Researcher: The target is YqgX, a probable metallo-hydrolase from Bacillus subtilis. The site of interest covers its N-terminal strand and the neighbouring surface.

Target sequence: MKWRRMPVGPIQANAYFLISDDQCLIFDPGGEGHKINQYIKEKGLTPLAILLTHAHFDHIGALDEVREKWDIPVYLHQNEKNWLADASLNGSGMLRGIEVTAKPADHLIEGDGELNIGPFHLETLFTPGHSPGSVSYYVKDADLVISGDVLFQGGIGRTDLIGGNQETLLTSIHEKLLTLPEHTLVLSGHGPETDVLTEQDQNPFLNGFSL

Starting minibinder, 70 residues: MSEEEVEEILREFEELLEEGELDEDEVREFFRERGIRRVHVYPDNVRVYPDADDPGDGYPEAYIVRLRRR

Predicted structure:
Amino acid sequence: MKWRRMPVGPIQANAYFLISDDQCLIFDPGGEGHKINQYIKEKGLTPLAILLTHAHFDHIGALDEVREKWDIPVYLHQNEKNWLADASLNGSGMLRGIEVTAKPADHLIEGDGELNIGPFHLETLFTPGHSPGSVSYYVKDADLVISGDVLFQGGIGRTDLIGGNQETLLTSIHEKLLTLPEHTLVLSGHGPETDVLTEQDQNPFLNGFSL
Amino acid sequence: MSEEEVEEILREFEELLEEGELDEDEVREFFRERGIRRVHVYPDNVRVYPDADDPGDGYPEAYIVRLRRR
């Protein structure tokens, strides 16, 4: 099994590919859909689904271009089911002259659970706080978690946008991410990867006595 | 390095793992001898970065090989 990070769009949100043989999952196709589609074609991959960590505009910008090209289902948390069609909720309405909207998700994630798609065995972790429907995807077989904008190298997601809450975010991180095995790779929605142990030891926002 | 070359190296590594356990230094040496310098060794897997000699924002690909196989 292998993975790839592809920073896309004007604010370089990380799209991810999780790959087993010739089959893949696509996470957060946030922009540059032609580039995403060309990569899939050039590698001879068969995409099975699109999995969204959350429905902010920079994570959904190429959603319909990619889903329609490959005729594949989209997964999103139920708390953000209306955000794909609403530029104000997804934050694109703040970018004058730019509106990002997409068709509804095919499958709604309701919380923590198992998600099995072809050869891929994932655990959905409900990790709200950056947004009300943020999901982290734990892949035990690959020893990684695709966390979206929840946990970053040396930082945490912002909580001042619609449906954001800092106490909720810190609870999500402590209960759902920092409880994973220490060497679990954290694939964040922006910037470089990190791991659970590094953020336990060094993240200034995660000191249990500081905040 | 081509994807086919990387996959051949990974097959060789998996075959070697079937013959016995390797420590971290032996794993690093195996990949280094084959032109792969960036390798992360963990208790139950190895992460291999064949094209990522630069620690910048974009790791183009990473391969995951499980260490507990027969």
């Amino acid at each position: 099994m292998k993975w790839r990070r592809m920073p896309v769009g004007p604010i370089q949100a990380n799209a991810y590919f999780l790959i087993s043989d010739d089959q893949c999952l696509i996470f957060d196709p946030g922009g540059e859909g032609h580039k995403i589609n060309q990569y899939i074609k050039e590698k001879g991959l068969t995409p099975l689904a699109i999995l969204l960590t959350h429905a902010h505009f920079d994570h959904i910008g190429a959603l319909d271009e990619v889903r329609e090209k490959w005729d594949i289902p989209v997964y999103l948390h139920q708390n953000e089911k209306n955000w794909l069609a609403d530029a104000s909720l997804n934050g694109s309405g703040m970018l004058r002259g730019i509106e990002v909207t997409a068709k509804p998700a095919d499958h709604l994630i309701e919380g923590d659970g198992e998600l099995n798609i072809g050869p891929f065995h994932l655990e959905t972790l409900f990790t709200p706080g950056h947004s009300p429907g943020s999901v982290s995807y734990y892949v035990k077989d690959a020893d990684l978690v695709i966390s979206g904008d929840v946990l970053f190298q040396g930082g945490i997601g912002r909580t001042d946008l619609i449906g954001g809450n800092q106490e909720t975010l810190l609870t999500s991180i402590h209960e759902k991410l920092l409880t994973l095995p220490e060497h679990t790779l954290v694939l964040s929605g922006h910037g470089p990867e990190t791991d659970v142990l590094t953020e336990q030891d060094q993240n200034p926002f995660l000191n249990g006595f500081s905040l | 390095m081509s994807e086919e070359e990387v996959e051949e190296i990974l097959r060789e590594f998996e075959e070697l793992l079937e013959e016995g356990e390797l420590d971290e230094d032996e794993v690093r040496e195996f990949f280094r001898e084959r032109g792969i310098r960036r390798v992360h060794v963990y208790p139950d897997n190895v992460r291999v970065y064949p094209d990522a000699d630069d620690p910048g924002d974009g790791y183009p690909e990473a391969y995951i090989v499980r260490l507990r196989r027969r």

Modeller: Every structure and binding outcome here comes from prediction, and none has been measured. The starting design, which has no reliable pose on the target, is our first template, meaning the best design so far, from which each mutant is made.

Researcher: What does Glu61 to Met do, in the binder's third strand?

Modeller: Predicted binding is essentially unchanged. A hydrophobic side chain replaces an acid, but neither version docks convincingly, so the template stays.

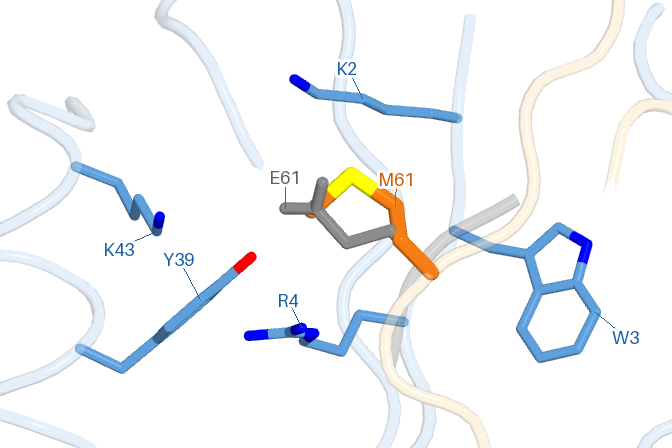
Glu61 to Met near target Lys2, Trp3, Arg4 and Tyr39, with the old side chain gray, the new one orange and target residues blue. These views use one predicted model apiece and draw its polar contacts as dashes; the text goes by what most predictions agree on, which may be fewer bonds.

Researcher: And Asn45 to Gln, in the second strand?

Modeller: That mutant is predicted to bind worse and is dropped. The amide reaches one carbon farther, but without a trustworthy pose, contacts cannot explain the loss.

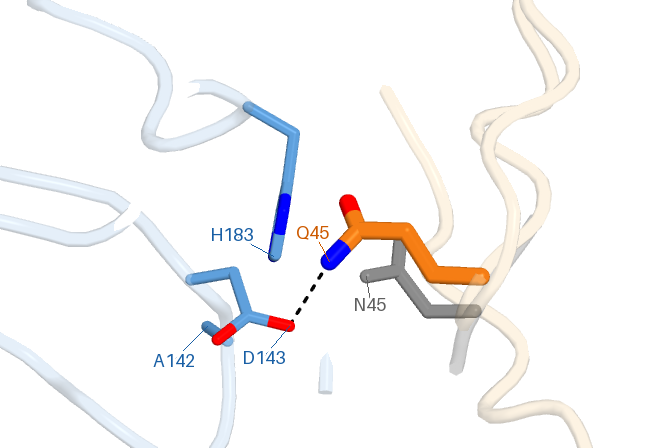
Asn45 to Gln beside target Ala142, Asp143 and His183.

Researcher: What about Glu3 to Asp in the first helix, with Arg66 to Lys in the third strand?

Modeller: The pair is predicted to be harmless but no help, and is not kept. Both charges are preserved, and placement stays uncertain.

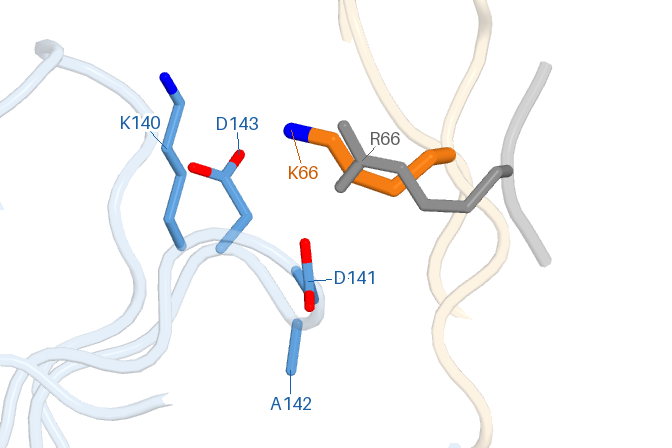
Arg66 to Lys near target Lys140, Asp141, Ala142 and Asp143.

Researcher: Tyr49 to Phe in the second strand, with Asp57 to Trp in a loop?

Modeller: Predicted binding is reduced, so neither is retained. A hydroxyl goes and an acid becomes a bulky aromatic, with no dependable pose to show which matters.

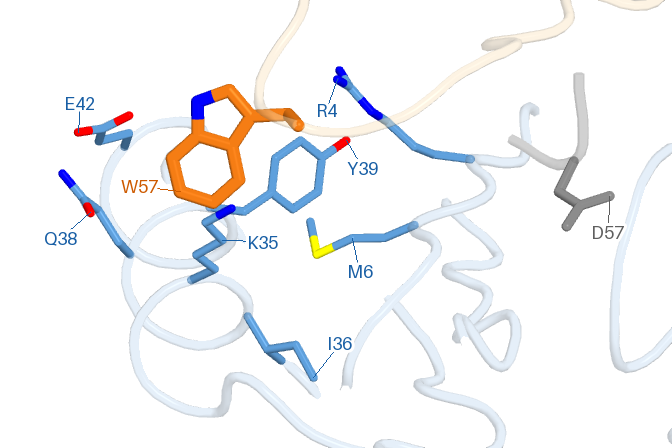
Asp57 to Trp near target Arg4, Met6 and Tyr39, with the old binder laid onto the new pose.

Researcher: Pro60 to Val and Ala62 to Thr, both in the third strand?

Modeller: Predicted binding stays about level, and the template stands. Beta-branched residues generally suit strands, yet this mutant still finds no clear position.

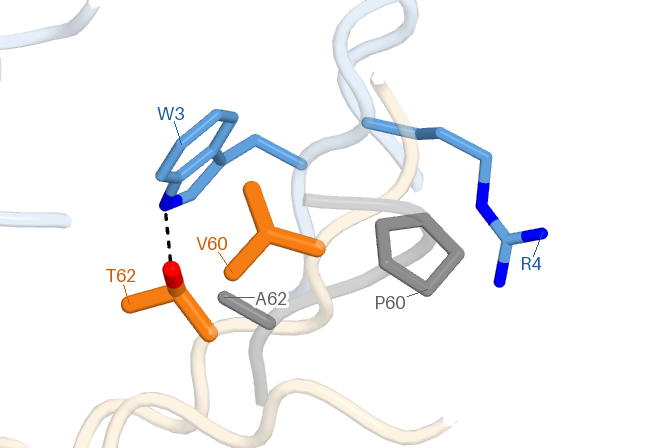
Pro60 to Val and Ala62 to Thr beside target Trp3 and Arg4.

Researcher: How does Asp44 to Ser fare, in a binder loop?

Modeller: It is predicted to be neutral and is left behind. Removing this negative charge leaves the docking unresolved.

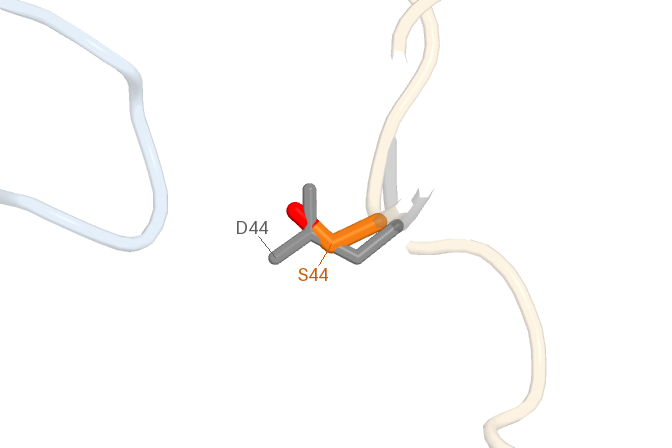
Asp44 to Ser, with the old binder laid onto the new pose and no target residue close enough to draw.

Researcher: Suppose we take Asp44 to His, with Ile64 to Phe in the third strand?

Modeller: That brings a predicted loss, and both are discarded. Each adds a ring, but the pose is too uncertain to blame either.

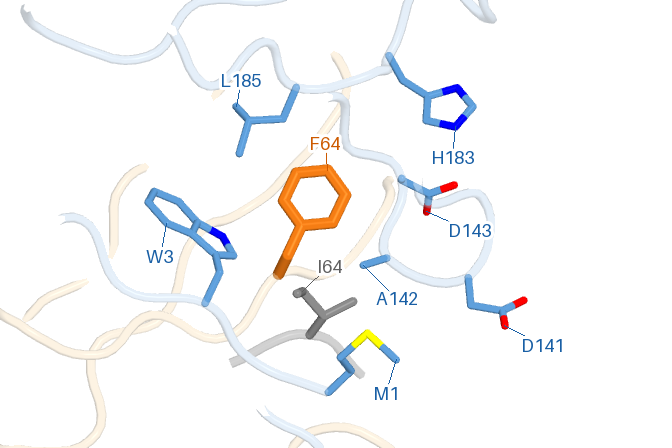
Ile64 to Phe near target Met1, Trp3 and Ala142.

Researcher: And Ala62 to Phe alone?

Modeller: It is predicted to be harmful, so alanine stays. The larger side chain may be hard to accommodate, though no reliable contacts confirm that.

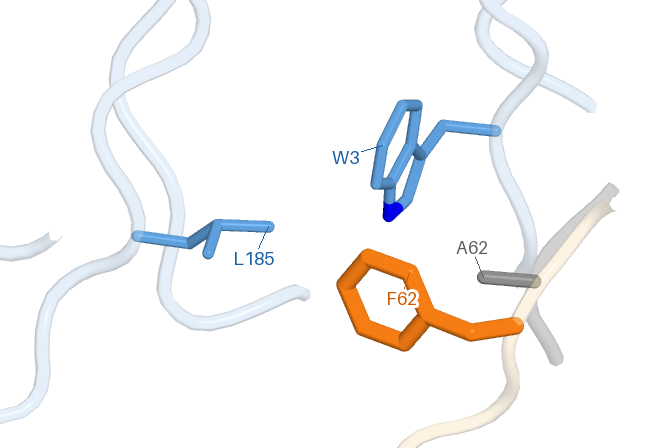
Ala62 to Phe beside target Trp3 and Leu185.

Researcher: What of Asp44 to Thr with Asn45 to Leu?

Modeller: There is little predicted change, and neither is adopted. This stretch becomes less polar, but the binder still lacks a settled pose.

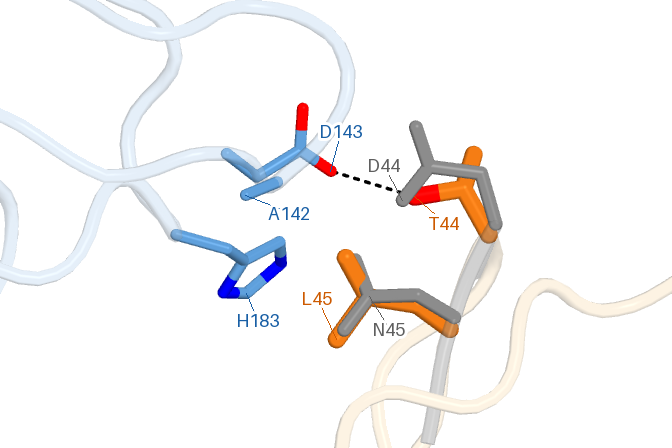
Asp44 to Thr and Asn45 to Leu near target Ala142, Asp143 and His183.

Researcher: What about Glu3 to Asp with Pro60 to Val?

Modeller: This mutant is predicted to bind far better and becomes the template. A credible pose appears, with binder Asp3 forming a salt bridge to target Lys43. Binder Val60 rests against target Trp3 and Arg5, and its backbone hydrogen-bonds to that of Arg5.

Proline lacks a backbone NH, so valine plausibly lets the two strands pair. However, each edit appeared earlier with another partner and brought no gain, so neither earns the credit alone.

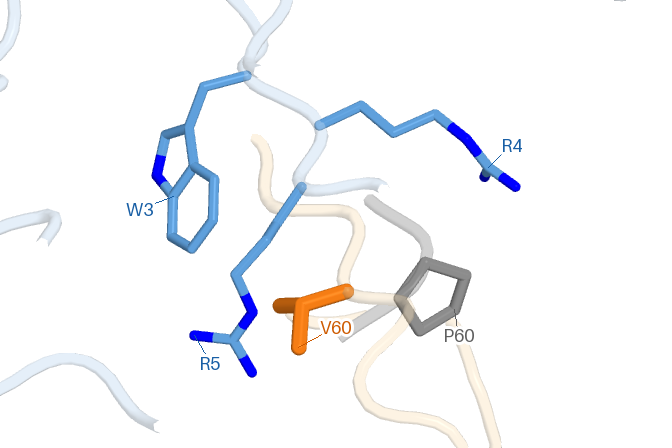
Pro60 to Val beside target Trp3, Arg4 and Arg5.

Researcher: Tyr42 to Pro and Tyr59 to Val, both in binder loops?

Modeller: Predicted binding is improved, and both join the template. Pro42 lies against target His183, as the tyrosine did. Val59 touches target Arg4, whereas Tyr59 touched Met6 and Pro7.

Elsewhere, binder Pro43 now meets target His183, binder Tyr49 meets target Trp3, and binder Arg66 forms a salt bridge with target Asp141. Smaller, more constrained loop residues may seat the binder better, but the two effects cannot be separated.

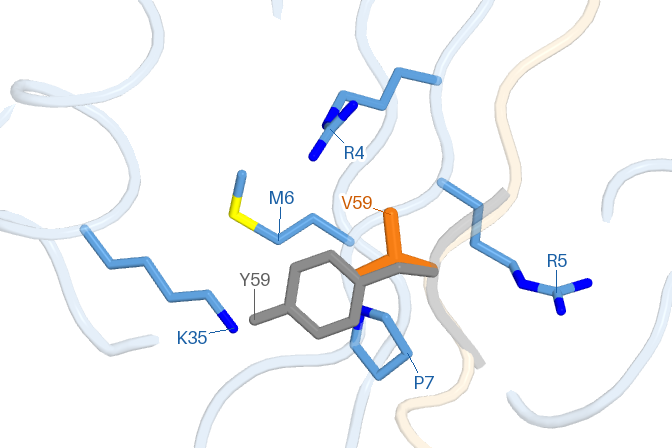
Tyr59 to Val near target Arg4, Arg5, Met6 and Pro7.

Researcher: And Asn45 to Leu by itself?

Modeller: It gives a predicted gain and is carried forward. Asn45 hydrogen-bonded to target Asp143, while leucine nestles against target Ala142 and Asp143. The salt bridge from binder Arg66 to target Asp141 disappears, so the added packing seems to outweigh the polar losses. Leucine brought no gain earlier, perhaps because that binder had no settled pose, or because Thr44 offset it.

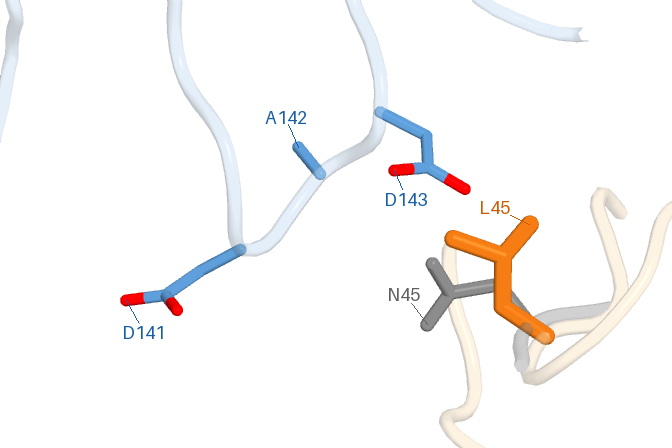
Asn45 to Leu beside target Asp141, Ala142 and Asp143.

Researcher: How about Asp3 to Ile, with Arg47 to Tyr in the second strand?

Modeller: Predicted binding is sharply reduced, and the template stays. Ile3 touches target Lys43 but cannot form the salt bridge. Arg47 hydrogen-bonded to the target backbone at Asp143 and His183; tyrosine does so at Ala142 and Asp143, keeping the contact with Leu185. Binder Ile64 gains contact with target Met1 and Lys2, while binder Val59 loses target Arg4.

Losing the charge pair or the bond to His183 could be responsible, but neither edit is isolated.

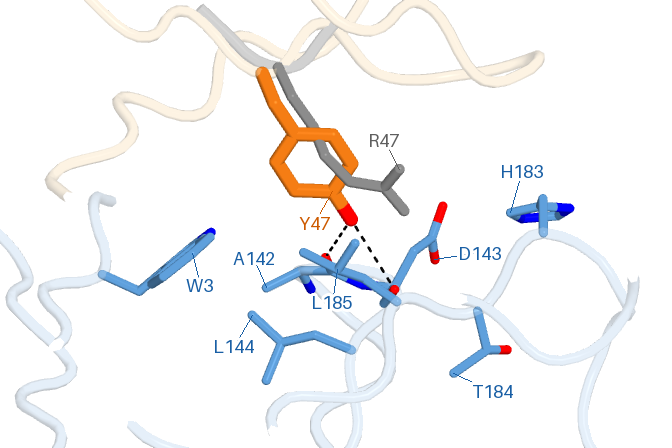
Arg47 to Tyr near target Ala142, Asp143, His183 and Leu185.

Researcher: Gly58 to Leu in a loop, with Glu61 to Lys?

Modeller: The predicted loss is large, so both are rejected. In the template, Gly58 makes a backbone hydrogen bond to target Arg5. Glu61 lies against target Lys2, forms salt bridges with Lys2 and Arg4, and hydrogen-bonds to Tyr39. The mutant no longer docks reliably. Lysine may repel those basic residues, and leucine may disfavor a backbone shape that glycine allows.

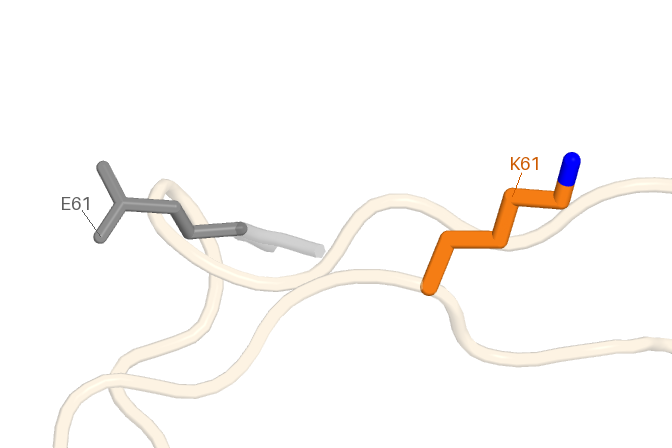
Glu61 to Lys, with the old binder laid onto the new pose and no target residue near enough to show.

Researcher: Which design is best overall?

Modeller: The one carrying Glu3 to Asp, Tyr42 to Pro, Asn45 to Leu, Tyr59 to Val and Pro60 to Val. It has a confidently modelled interface and is predicted to bind far better than the start.

Final sequence: MSDEEVEEILREFEELLEEGELDEDEVREFFRERGIRRVHVPPDLVRVYPDADDPGDGVVEAYIVRLRRR

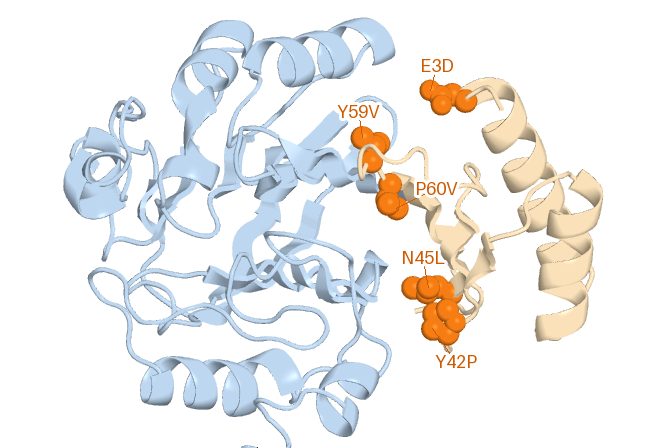
The final complex, with the target pale blue, the binder pale orange and side chains that differ from the start as orange spheres.

Researcher: So what does this target want from a binder?

Modeller: The predictions favor a strand paired with the target's N-terminal strand, with backbone bonds from binder Val60, Ala62 and Ile64 to target Arg5, Trp3 and Met1, respectively. Those hydrophobic binder residues, together with Tyr49, also gather around target Trp3.

They favor complementary charges nearby: binder Glu61 facing target Lys2 and Arg4, Asp3 facing target Lys43, and Arg38 facing target Glu193. Nonpolar side chains add packing, with binder Pro42 and Pro43 on target His183, Leu45 on target Ala142 and Asp143, and Val59 on target Arg4. Binder Arg47 and Arg66 hydrogen-bond to the target backbone.

On the evidence of paired edits, they argue against proline at binder position 60, against replacing Asp3 and Arg47 with uncharged residues, and against bulk at 58 combined with a positive charge at 61. Gln45 and Phe62 also look unfavorable, though only in a binder whose pose is uncertain.